# Reading a Nanobody Interface on a TfoX N-Terminal Domain

## The target and its site

The target is a TfoX N-terminal domain-containing protein from Aurantimonadaceae, and the binder is a nanobody, a single antibody domain that reaches its target mainly through three loops: CDR1, CDR2 and CDR3. Every structure and every binding effect here is computed, not measured; however plausible, they remain predictions.

Target sequence: MDEAFLRDLFRSVPDVTIRRLFGGQGIYSRGHILALVIRGSLYLKGDAESEFLYVGAGLERWSYQRTGMAPVNMPYWRFPEDAFDDPDEAERWIAVADAAARRSARAEDKGDRTASGRKARGRPAGKARRLASSR

Starting binder sequence: QVQLVESGGGLVQVGGSLRLSCVVSGSVTRILETGWYRQAPGKRREMVADIYSNGSISYAGSVKGRFTISRDNAKKTSYLQMNNVKPEDTGVYYCRLLSALLYWGQGTQVTVSS

Folding the sequences together gives this model.
């Protein structure tokens, strides 16, 4: 998807960067991913607190399936087609995605003060999948 | 039905302090985010500070260390404490609330005089 178009669409969030991924593009705000472009389709990040909005609007959740494996549902939902031409709706849905990305990430302002998270290394799951925002 | 009303704006000298308040009237459930945004003349509205539903907080780099966002859920109020203000902090400050809908206040003017 055209990067100038994406930057304009996501103008309501600060410090937008767009990175190529294997199958498409990742859209980041302040270093945290909030959207994916996969095969030309735009998907917005969700989480447990915001999922009800995506589901309630009937939006498709992105899933990945390898041959012979069960599908893996990713925490990303299709950007509403009507929102592309509606700036207020685009802003609202992008705000939902940005809030989910912020909740998933350790807050930028608090990361250092919670550096005691190194103590969690003593737990059996010390290989903490830094699944910050669902990598 | 739901209204956000800002107060506390006005004139403040460079290096001074100001506290903004935002009161929510009406019923809102499943609040995902409460925040403060600002707009200077001729510029886009920009994020200043957000509190997310899990309690985490985010600040714009330009205000980090100078501004503090907080909330009082019992009073249905959020606050923006502005310390060590600069001329570039001049603008209209809006509170914002994200739930099933996105709500904006009408804004309060903050003017930093040198």
């Amino acid at each position: 998807m055209d990067e100038a178009f994406l930057r304009d669409l996501f103008r309501s969030v600060p410090d937008v960067t767009i990175r190529r991924l294997f199958g498409g593009q990742g859209i980041y705000s302040r270093g945290h991913i909030l959207a994916l472009v996969i095969r030309g389709s735009l998907y917005l990040k969700g989480d447990a607190e915001s999922e009800f909005l995506y589901v309630g609007a009937g939006l498709e959740r992105w899933s990945y399936q390898r041959t012979g494996m069960a599908p893996v549902n990713m925490p990303y939902w299709r950007f509403p087609e009507d929102a592309f031409d509606d700036p207020d709706e685009a802003e609202r849905w992008i705000a939902v995605a940005d809030a989910a990305a912020r909740r998933s990430a350790r807050a930028e302002d608090k990361g250092d003060r919670t550096a005691s998270g190194r103590k969690a290394r003593g737990r059996p799951a010390g290989k903490a999948r830094r699944l910050a925002s669902s990598r | 039905q739901v209204q956000l009303v800002e107060s506390g704006g006005g004139l403040v000298q460079v290096g001074g302090s100001l506290r903004l308040s935002c009161v929510v009237s009406g019923s809102v459930t499943r609040i995902l985010e409460t925040g403060w945004y600002r707009q200077a003349p001729g510029k886009r509205r920009e994020m200043v500070a957000d509190i997310y539903s899990n309690g985490s907080i985010s600040y714009a780099g330009s205000v980090k260390g100078r501004f503090t966002i907080s909330r009082d859920n019992a009073k249905k109020t959020s606050y923006l404490q502005m310390n060590n203000v600069k001329p570039e902090d001049t603008g209209v400050y809006y509170c914002r609330l994200l739930s099933a809908l996105l709500y904006w206040g009408q804004g309060t003017q903050v003017t930093v005089s040198s």

Residues are numbered sequentially along each chain as shown. In the starting model, the binder sits on a helical surface of the target. One side offers Glu49 and Phe52; the other is a helix running from Glu91 past Ala95, Val96 and Ala99 to Arg102 and Arg103. The target's Arg30 lies nearby in a loop. The site therefore mixes greasy patches with several positively charged arginines. CDR1 reaches Glu49, Phe52 and Arg103, CDR2 covers Glu49 and the arginines, and CDR3 lies along the helix from Glu91 to Val96.

Each question below changes the best design so far, which at first is the starting binder.

## CDR2 beside Arg30 and Arg102

I hope you don't mind my asking, but does S58D, in CDR2, reduce how well the binder holds onto the target?

Prediction: No, the hold becomes firmer. Ser58 hydrogen-bonds to the target's Arg30, whereas Asp58 forms a salt bridge with the target's Arg102 in a shifted pose. A negative charge probably suits this arginine-rich corner. S58D is carried forward.

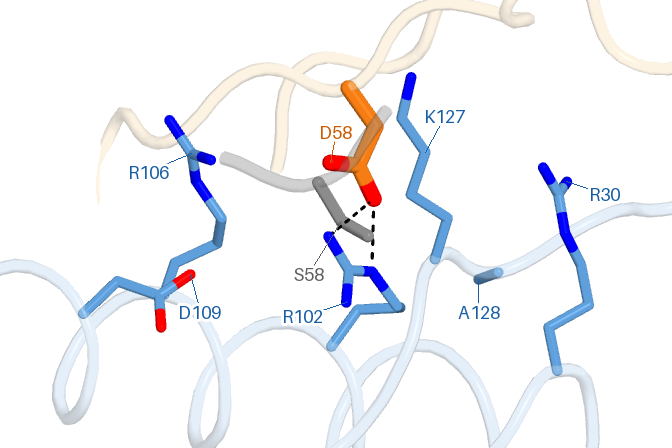
Close-up of S58D, old side chain gray and new one orange, with the target's Arg30, Arg102, Arg106, Asp109, Lys127 and Ala128 in blue. These views use one predicted model apiece and draw its polar contacts as dashes; some don't hold up in repeat predictions, and the text doesn't count them.

What consequence does combining E33M (CDR1), D58S (CDR2) and A100G (CDR3) have for binding?

Prediction: Binding becomes weaker. Ser58 trades the salt bridge to Arg102 for the hydrogen bond to Arg30. Met33 only grazes the target's Ala99, and Gly100 keeps the backbone hydrogen bond to Arg92 that Ala100 makes. Losing the charge at 58 is a likely contributor, but three mutations share the result. The best design so far keeps Asp58.

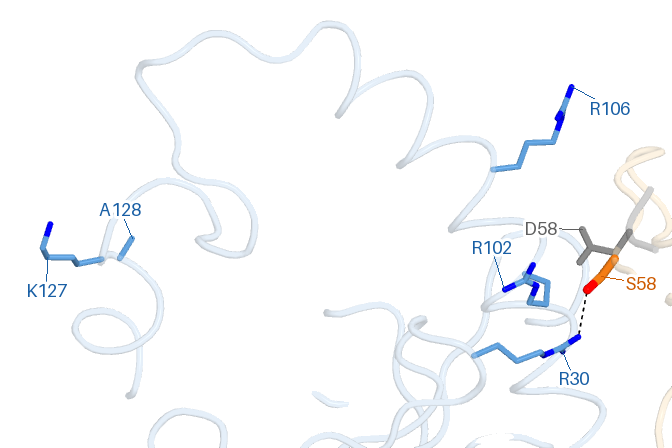
Close-up of D58S, with the target's Arg30, Arg102, Arg106, Lys127 and Ala128.

## The CDR1 edge at Phe52

How would binding to the target shift if the binder took on R30N and T34A in CDR1 together with L101G in CDR3?

Prediction: It would probably not shift. Asn30 still rests against the target's Phe52, as the binder's Arg30 does. Position 34 has no steady contact before or after, and position 101 merely brushes Arg92 either way. The flat result belongs to the trio, so it doesn't show that R30N is neutral alone. The variant is not carried forward.

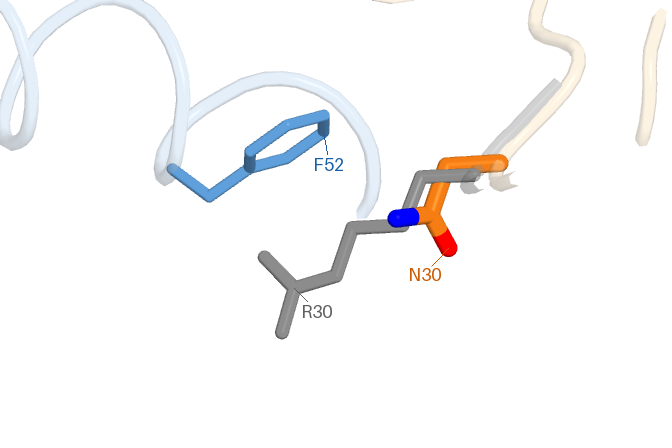
Close-up of R30N, with the target's Phe52.

Give me a call on R30T in CDR1: keep, cut, or indifferent?

Prediction: Cut; binding worsens. Thr30 still lies against Phe52, although the pose moves. The listed contacts don't explain the loss, so the binder's Arg30 stays.

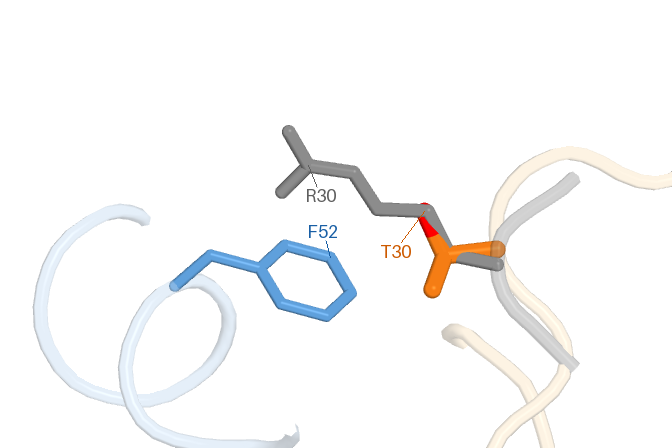
Close-up of R30T, with the target's Phe52.

## CDR2 over Glu49 and the arginines

Does the S53Y variant represent an improvement in binding to the target?

Prediction: No, a large regression. In the best design so far, Ser53 hydrogen-bonds to the target's Glu49 and Arg103. With Tyr53 the model no longer settles on a reliable arrangement, so no new contacts can be read. The bulky ring may simply be too large for this spot. Ser53 stays.

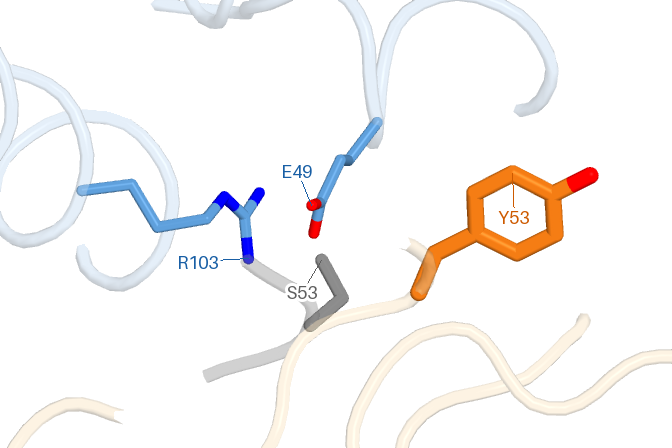
Close-up of S53Y, with the target's Glu49 and Arg103.

I hope you don't mind my asking, but does joining N54D in CDR2 with A100G and L101H in CDR3 reduce the binder's hold?

Prediction: Yes, the hold is greatly reduced. All three positions keep their own contacts: residue 54 against Arg103, residue 100 through its backbone to Arg92, and residue 101 lightly at Arg92. The visible losses are elsewhere, where the binder's Leu32 gives up its packing on the target's Ser50 and its backbone hydrogen bond to Arg103. No single mutation can be blamed, and none is retained.

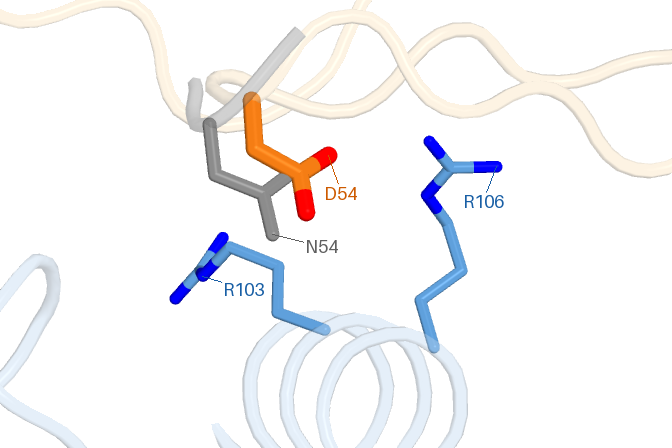
Close-up of N54D, with the target's Arg103 and Arg106.

What consequence does Y52W, in CDR2, have for the binding of the binder to the target?

Prediction: Binding becomes much weaker. Tyr52 lies across the target's Ala99, Arg102 and Arg103, but the model gives no dependable placement for Trp52. The larger double ring may not fit here. Tyr52 remains in the best design so far.

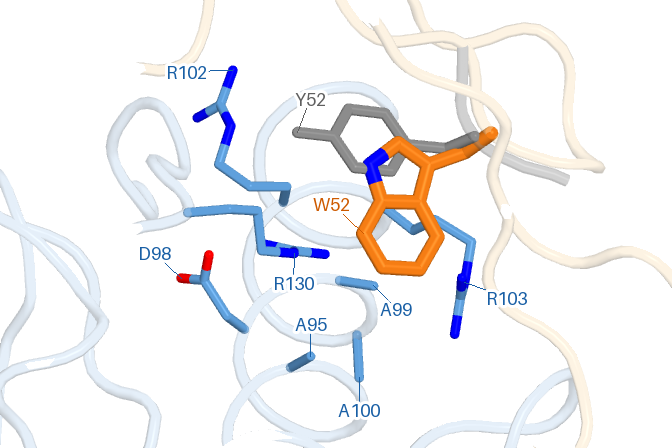
Close-up of Y52W, laid onto the earlier design's pose, with the target's Ala95, Asp98, Ala99, Ala100, Arg102, Arg103 and Arg130.

How would binding shift if the binder took on D58N in CDR2?

Prediction: It would likely weaken. Asn58 hydrogen-bonds to the target's Arg30, but the salt bridge from Asp58 to Arg102 is gone. A new hydrogen bond from the binder's Arg44 to the backbone of the target's Arg11 doesn't make up for it. Asn is close to Asp in size but uncharged, which suggests that the charge itself matters. Asp58 stays.

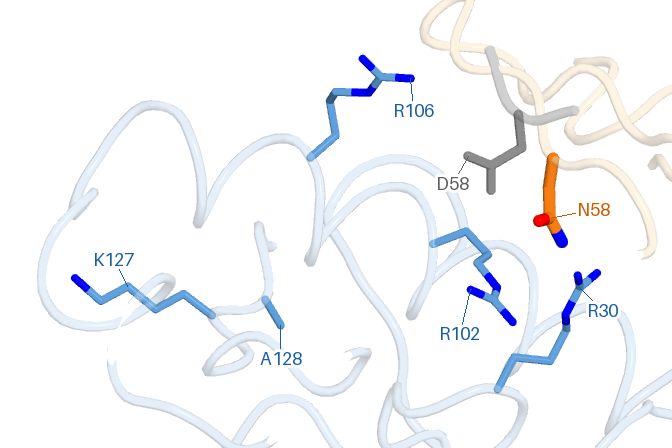
Close-up of D58N, with the target's Arg30, Arg102, Arg106, Lys127 and Ala128.

Give me a call on S56Y in CDR2: keep, cut, or indifferent?

Prediction: Indifferent; binding is flat. Both Ser56 and Tyr56 lie against the target's Arg106, and the added ring brings no new listed contact. The best design so far keeps Ser56.

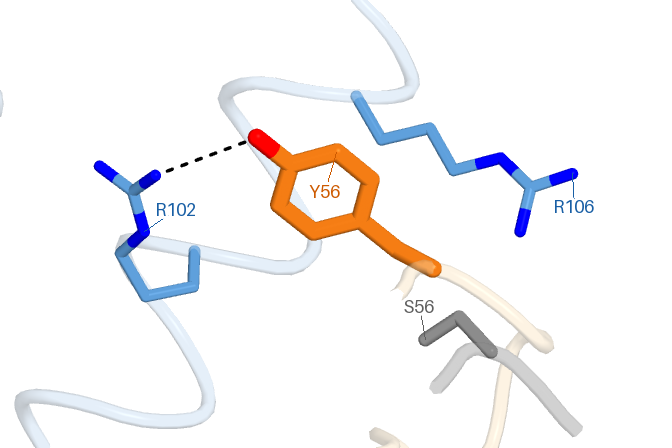
Close-up of S56Y, with the target's Arg102 and Arg106.

Does the S53T variant in CDR2 represent an improvement in binding?

Prediction: No, a regression. Thr53 rests on Glu49 but loses the hydrogen bonds that Ser53 makes to Glu49 and Arg103. Thr also carries a hydroxyl, so its extra bulk may be what disturbs the fit. Ser53 is retained.

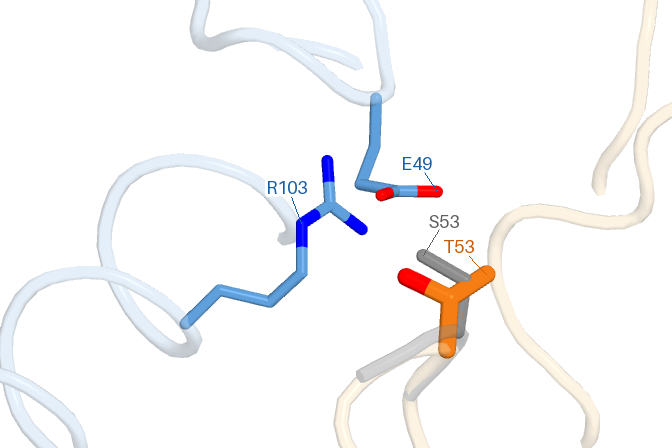
Close-up of S53T, with the target's Glu49 and Arg103.

## Phe52, Glu49 and Arg103 revisited

I hope you don't mind my asking, but does R30G, in CDR1, reduce how well the binder holds on?

Prediction: Yes, the hold is reduced. The binder's Arg30 lies against Phe52, while Gly30 hardly reaches it, and Ser53 loses its hydrogen bond to Arg103 as the pose moves. Glycine has no side chain to cover the ring, a plausible part of the loss. The binder's Arg30 stays.

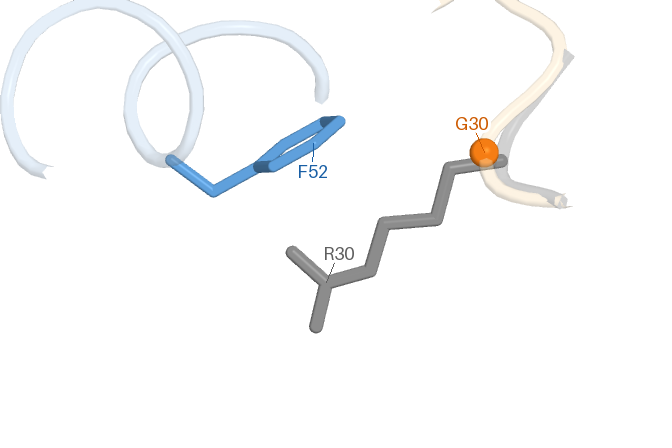
Close-up of R30G, with the target's Phe52.

What consequence does N54D alone, in CDR2, have for binding?

Prediction: Binding becomes weaker. Asp54 still lies against Arg103, as Asn54 does. An acid beside an arginine might be expected to help, yet the model disagrees, and the contacts don't show why. Asn54 remains.

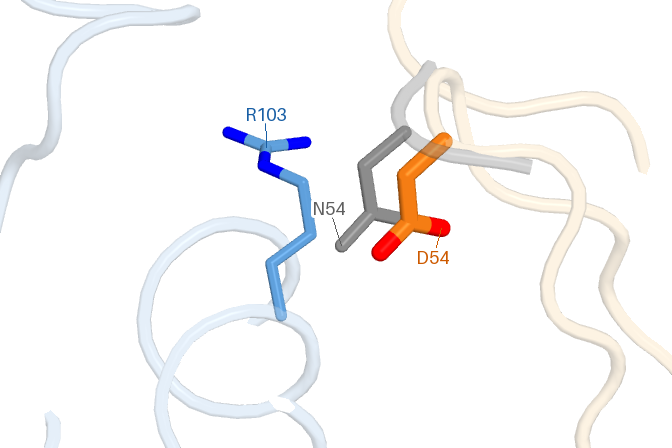
Close-up of N54D, with the target's Arg103.

How would binding shift if the binder took on S53A in CDR2?

Prediction: It would likely weaken, and by a lot. Ala53 still touches Glu49 but has no hydroxyl, so the hydrogen bonds to Glu49 and Arg103 disappear. The binder's Leu102 also loses its packing on the target's Arg92. The loss of polarity at 53 is a likely cause, and Ser53 stays.

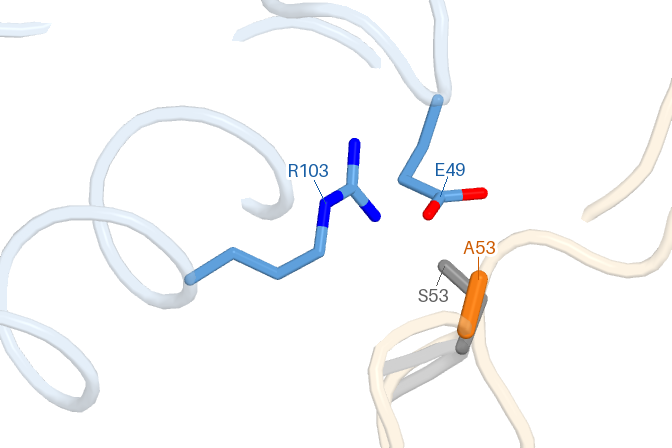
Close-up of S53A, with the target's Glu49 and Arg103.

## From CDR3 to the Ala99 surface

Give me a call on S99Y in CDR3: keep, cut, or indifferent?

Prediction: Cut; binding worsens greatly. Ser99 only skims the target's Leu53, and the model finds no trustworthy position for Tyr99. So much added bulk may not be accommodated. Ser99 stays.

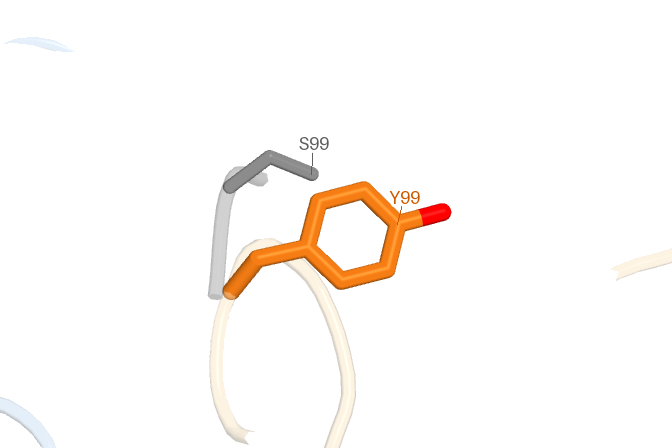
Close-up of S99Y, with no target residue close enough to be drawn.

Does the Y52F variant in CDR2 represent an improvement in binding?

Prediction: No; binding is neither better nor worse. Phe52 covers Ala99, Arg102 and Arg103 just as Tyr52 does, so the tyrosine's hydroxyl seems dispensable. The binder's Glu33 and Asp50 gain salt bridges with the target's Arg102, yet no net benefit follows. Tyr52 is kept.

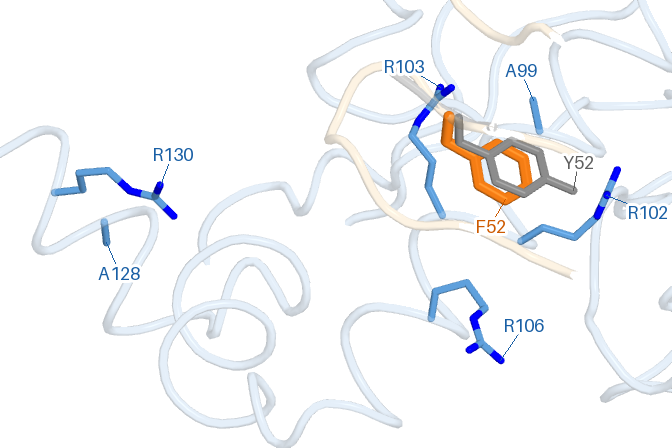
Close-up of Y52F, with the target's Ala99, Arg102, Arg103, Arg106, Ala128 and Arg130.

I hope you don't mind my asking, but does Y52L, in CDR2, reduce the binder's hold?

Prediction: No, the hold becomes firmer. Leu52 meets the same three target residues as Tyr52. Glu33 and Asp50 again gain salt bridges with Arg102, while the binder's Leu32 loses its packing on the target's Ser50. Since Y52F gains the same salt bridges without improving, a compact, non-aromatic side chain may be what suits this spot. Y52L is carried forward.

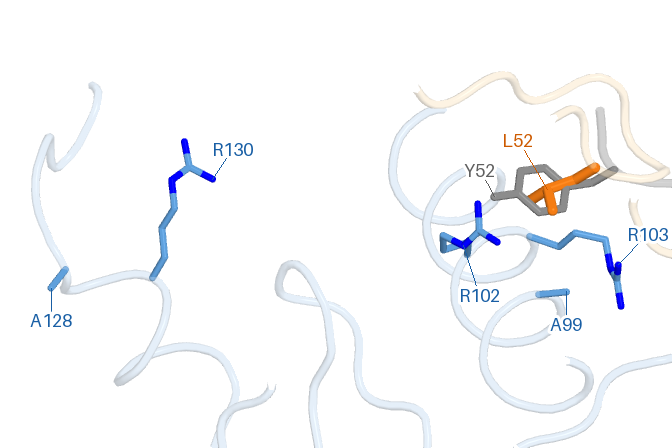
Close-up of Y52L, with the target's Ala99, Arg102, Arg103, Ala128 and Arg130.

What consequence does combining E33A (CDR1), L52V (CDR2) and A100R (CDR3) have for binding?

Prediction: Binding becomes stronger. Ala33 gives up the salt bridge to Arg102 and just grazes Ala99. Val52 keeps Leu52's contacts, and Arg100 adds packing on the target's Leu53 while retaining the backbone hydrogen bond to Arg92. Elsewhere, Asp50 gains a salt bridge with the target's Arg30 but sits near the like-charged Asp98, and Gly55 gains a backbone hydrogen bond to Arg106. The benefit can't be assigned to any one mutation. All three are carried forward.

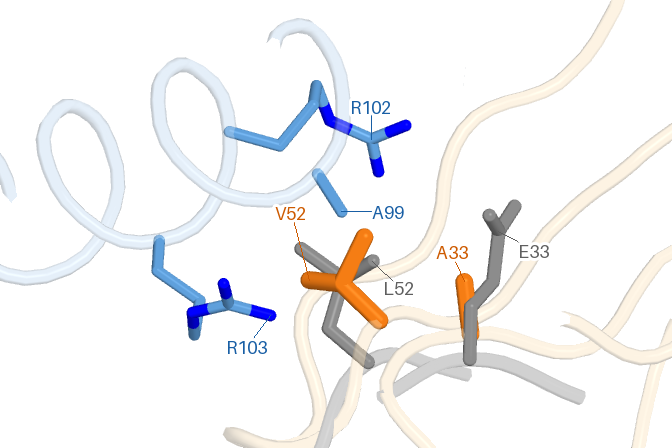
Close-up of L52V and E33A, with the target's Ala99, Arg102 and Arg103.

This last variant is the best design overall, and its binding is predicted to be far stronger than the starting binder's. It differs from the start by E33A, Y52V, S58D and A100R. In its final pose, Asp58 pairs with the target's Arg30 rather than Arg102, while Asp50 bridges to both.

Final binder sequence: QVQLVESGGGLVQVGGSLRLSCVVSGSVTRILATGWYRQAPGKRREMVADIVSNGSIDYAGSVKGRFTISRDNAKKTSYLQMNNVKPEDTGVYYCRLLSRLLYWGQGTQVTVSS

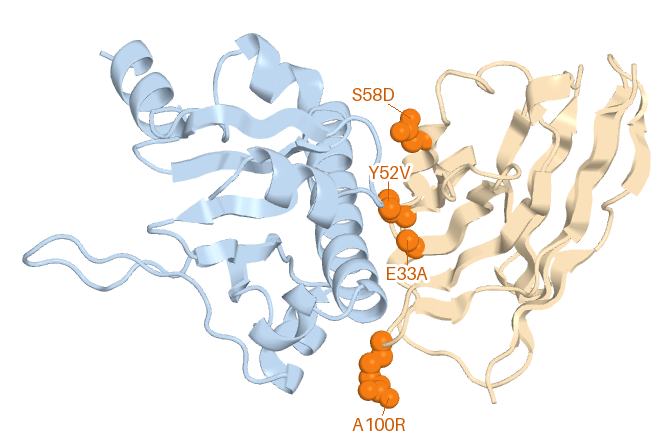
The whole final complex, target pale blue and binder pale orange, with the side chains that differ from the start as orange spheres.

## What this target wants from a binder

The predictions favor negative charge facing the target's Arg30 and Arg102, best supported by Asp at position 58: Asn there weakens binding on its own. Acids don't help everywhere, though, since Asn54 beside Arg103 is preferred to Asp.

Position 52 favors a compact greasy side chain over Ala99, Arg102 and Arg103. Leu beats Tyr, Phe merely matches it, and Trp does badly; Val looks good, but only as part of a combination.

Position 53 wants serine, small and able to hydrogen-bond to Glu49 and Arg103. Ala, Thr and Tyr all lose. At position 30, Arg against Phe52 is safer than Thr or Gly, while Asn has been seen only alongside other mutations. Position 56 tolerates either Ser or Tyr.

In CDR3, Tyr at position 99 is best avoided. Arg at position 100 is promising for its contact with Leu53, though its separate effect is unknown. The binder's Leu32, Leu98 and Leu102 also contact the target in the final model, but no variant changes them, so their importance remains untested.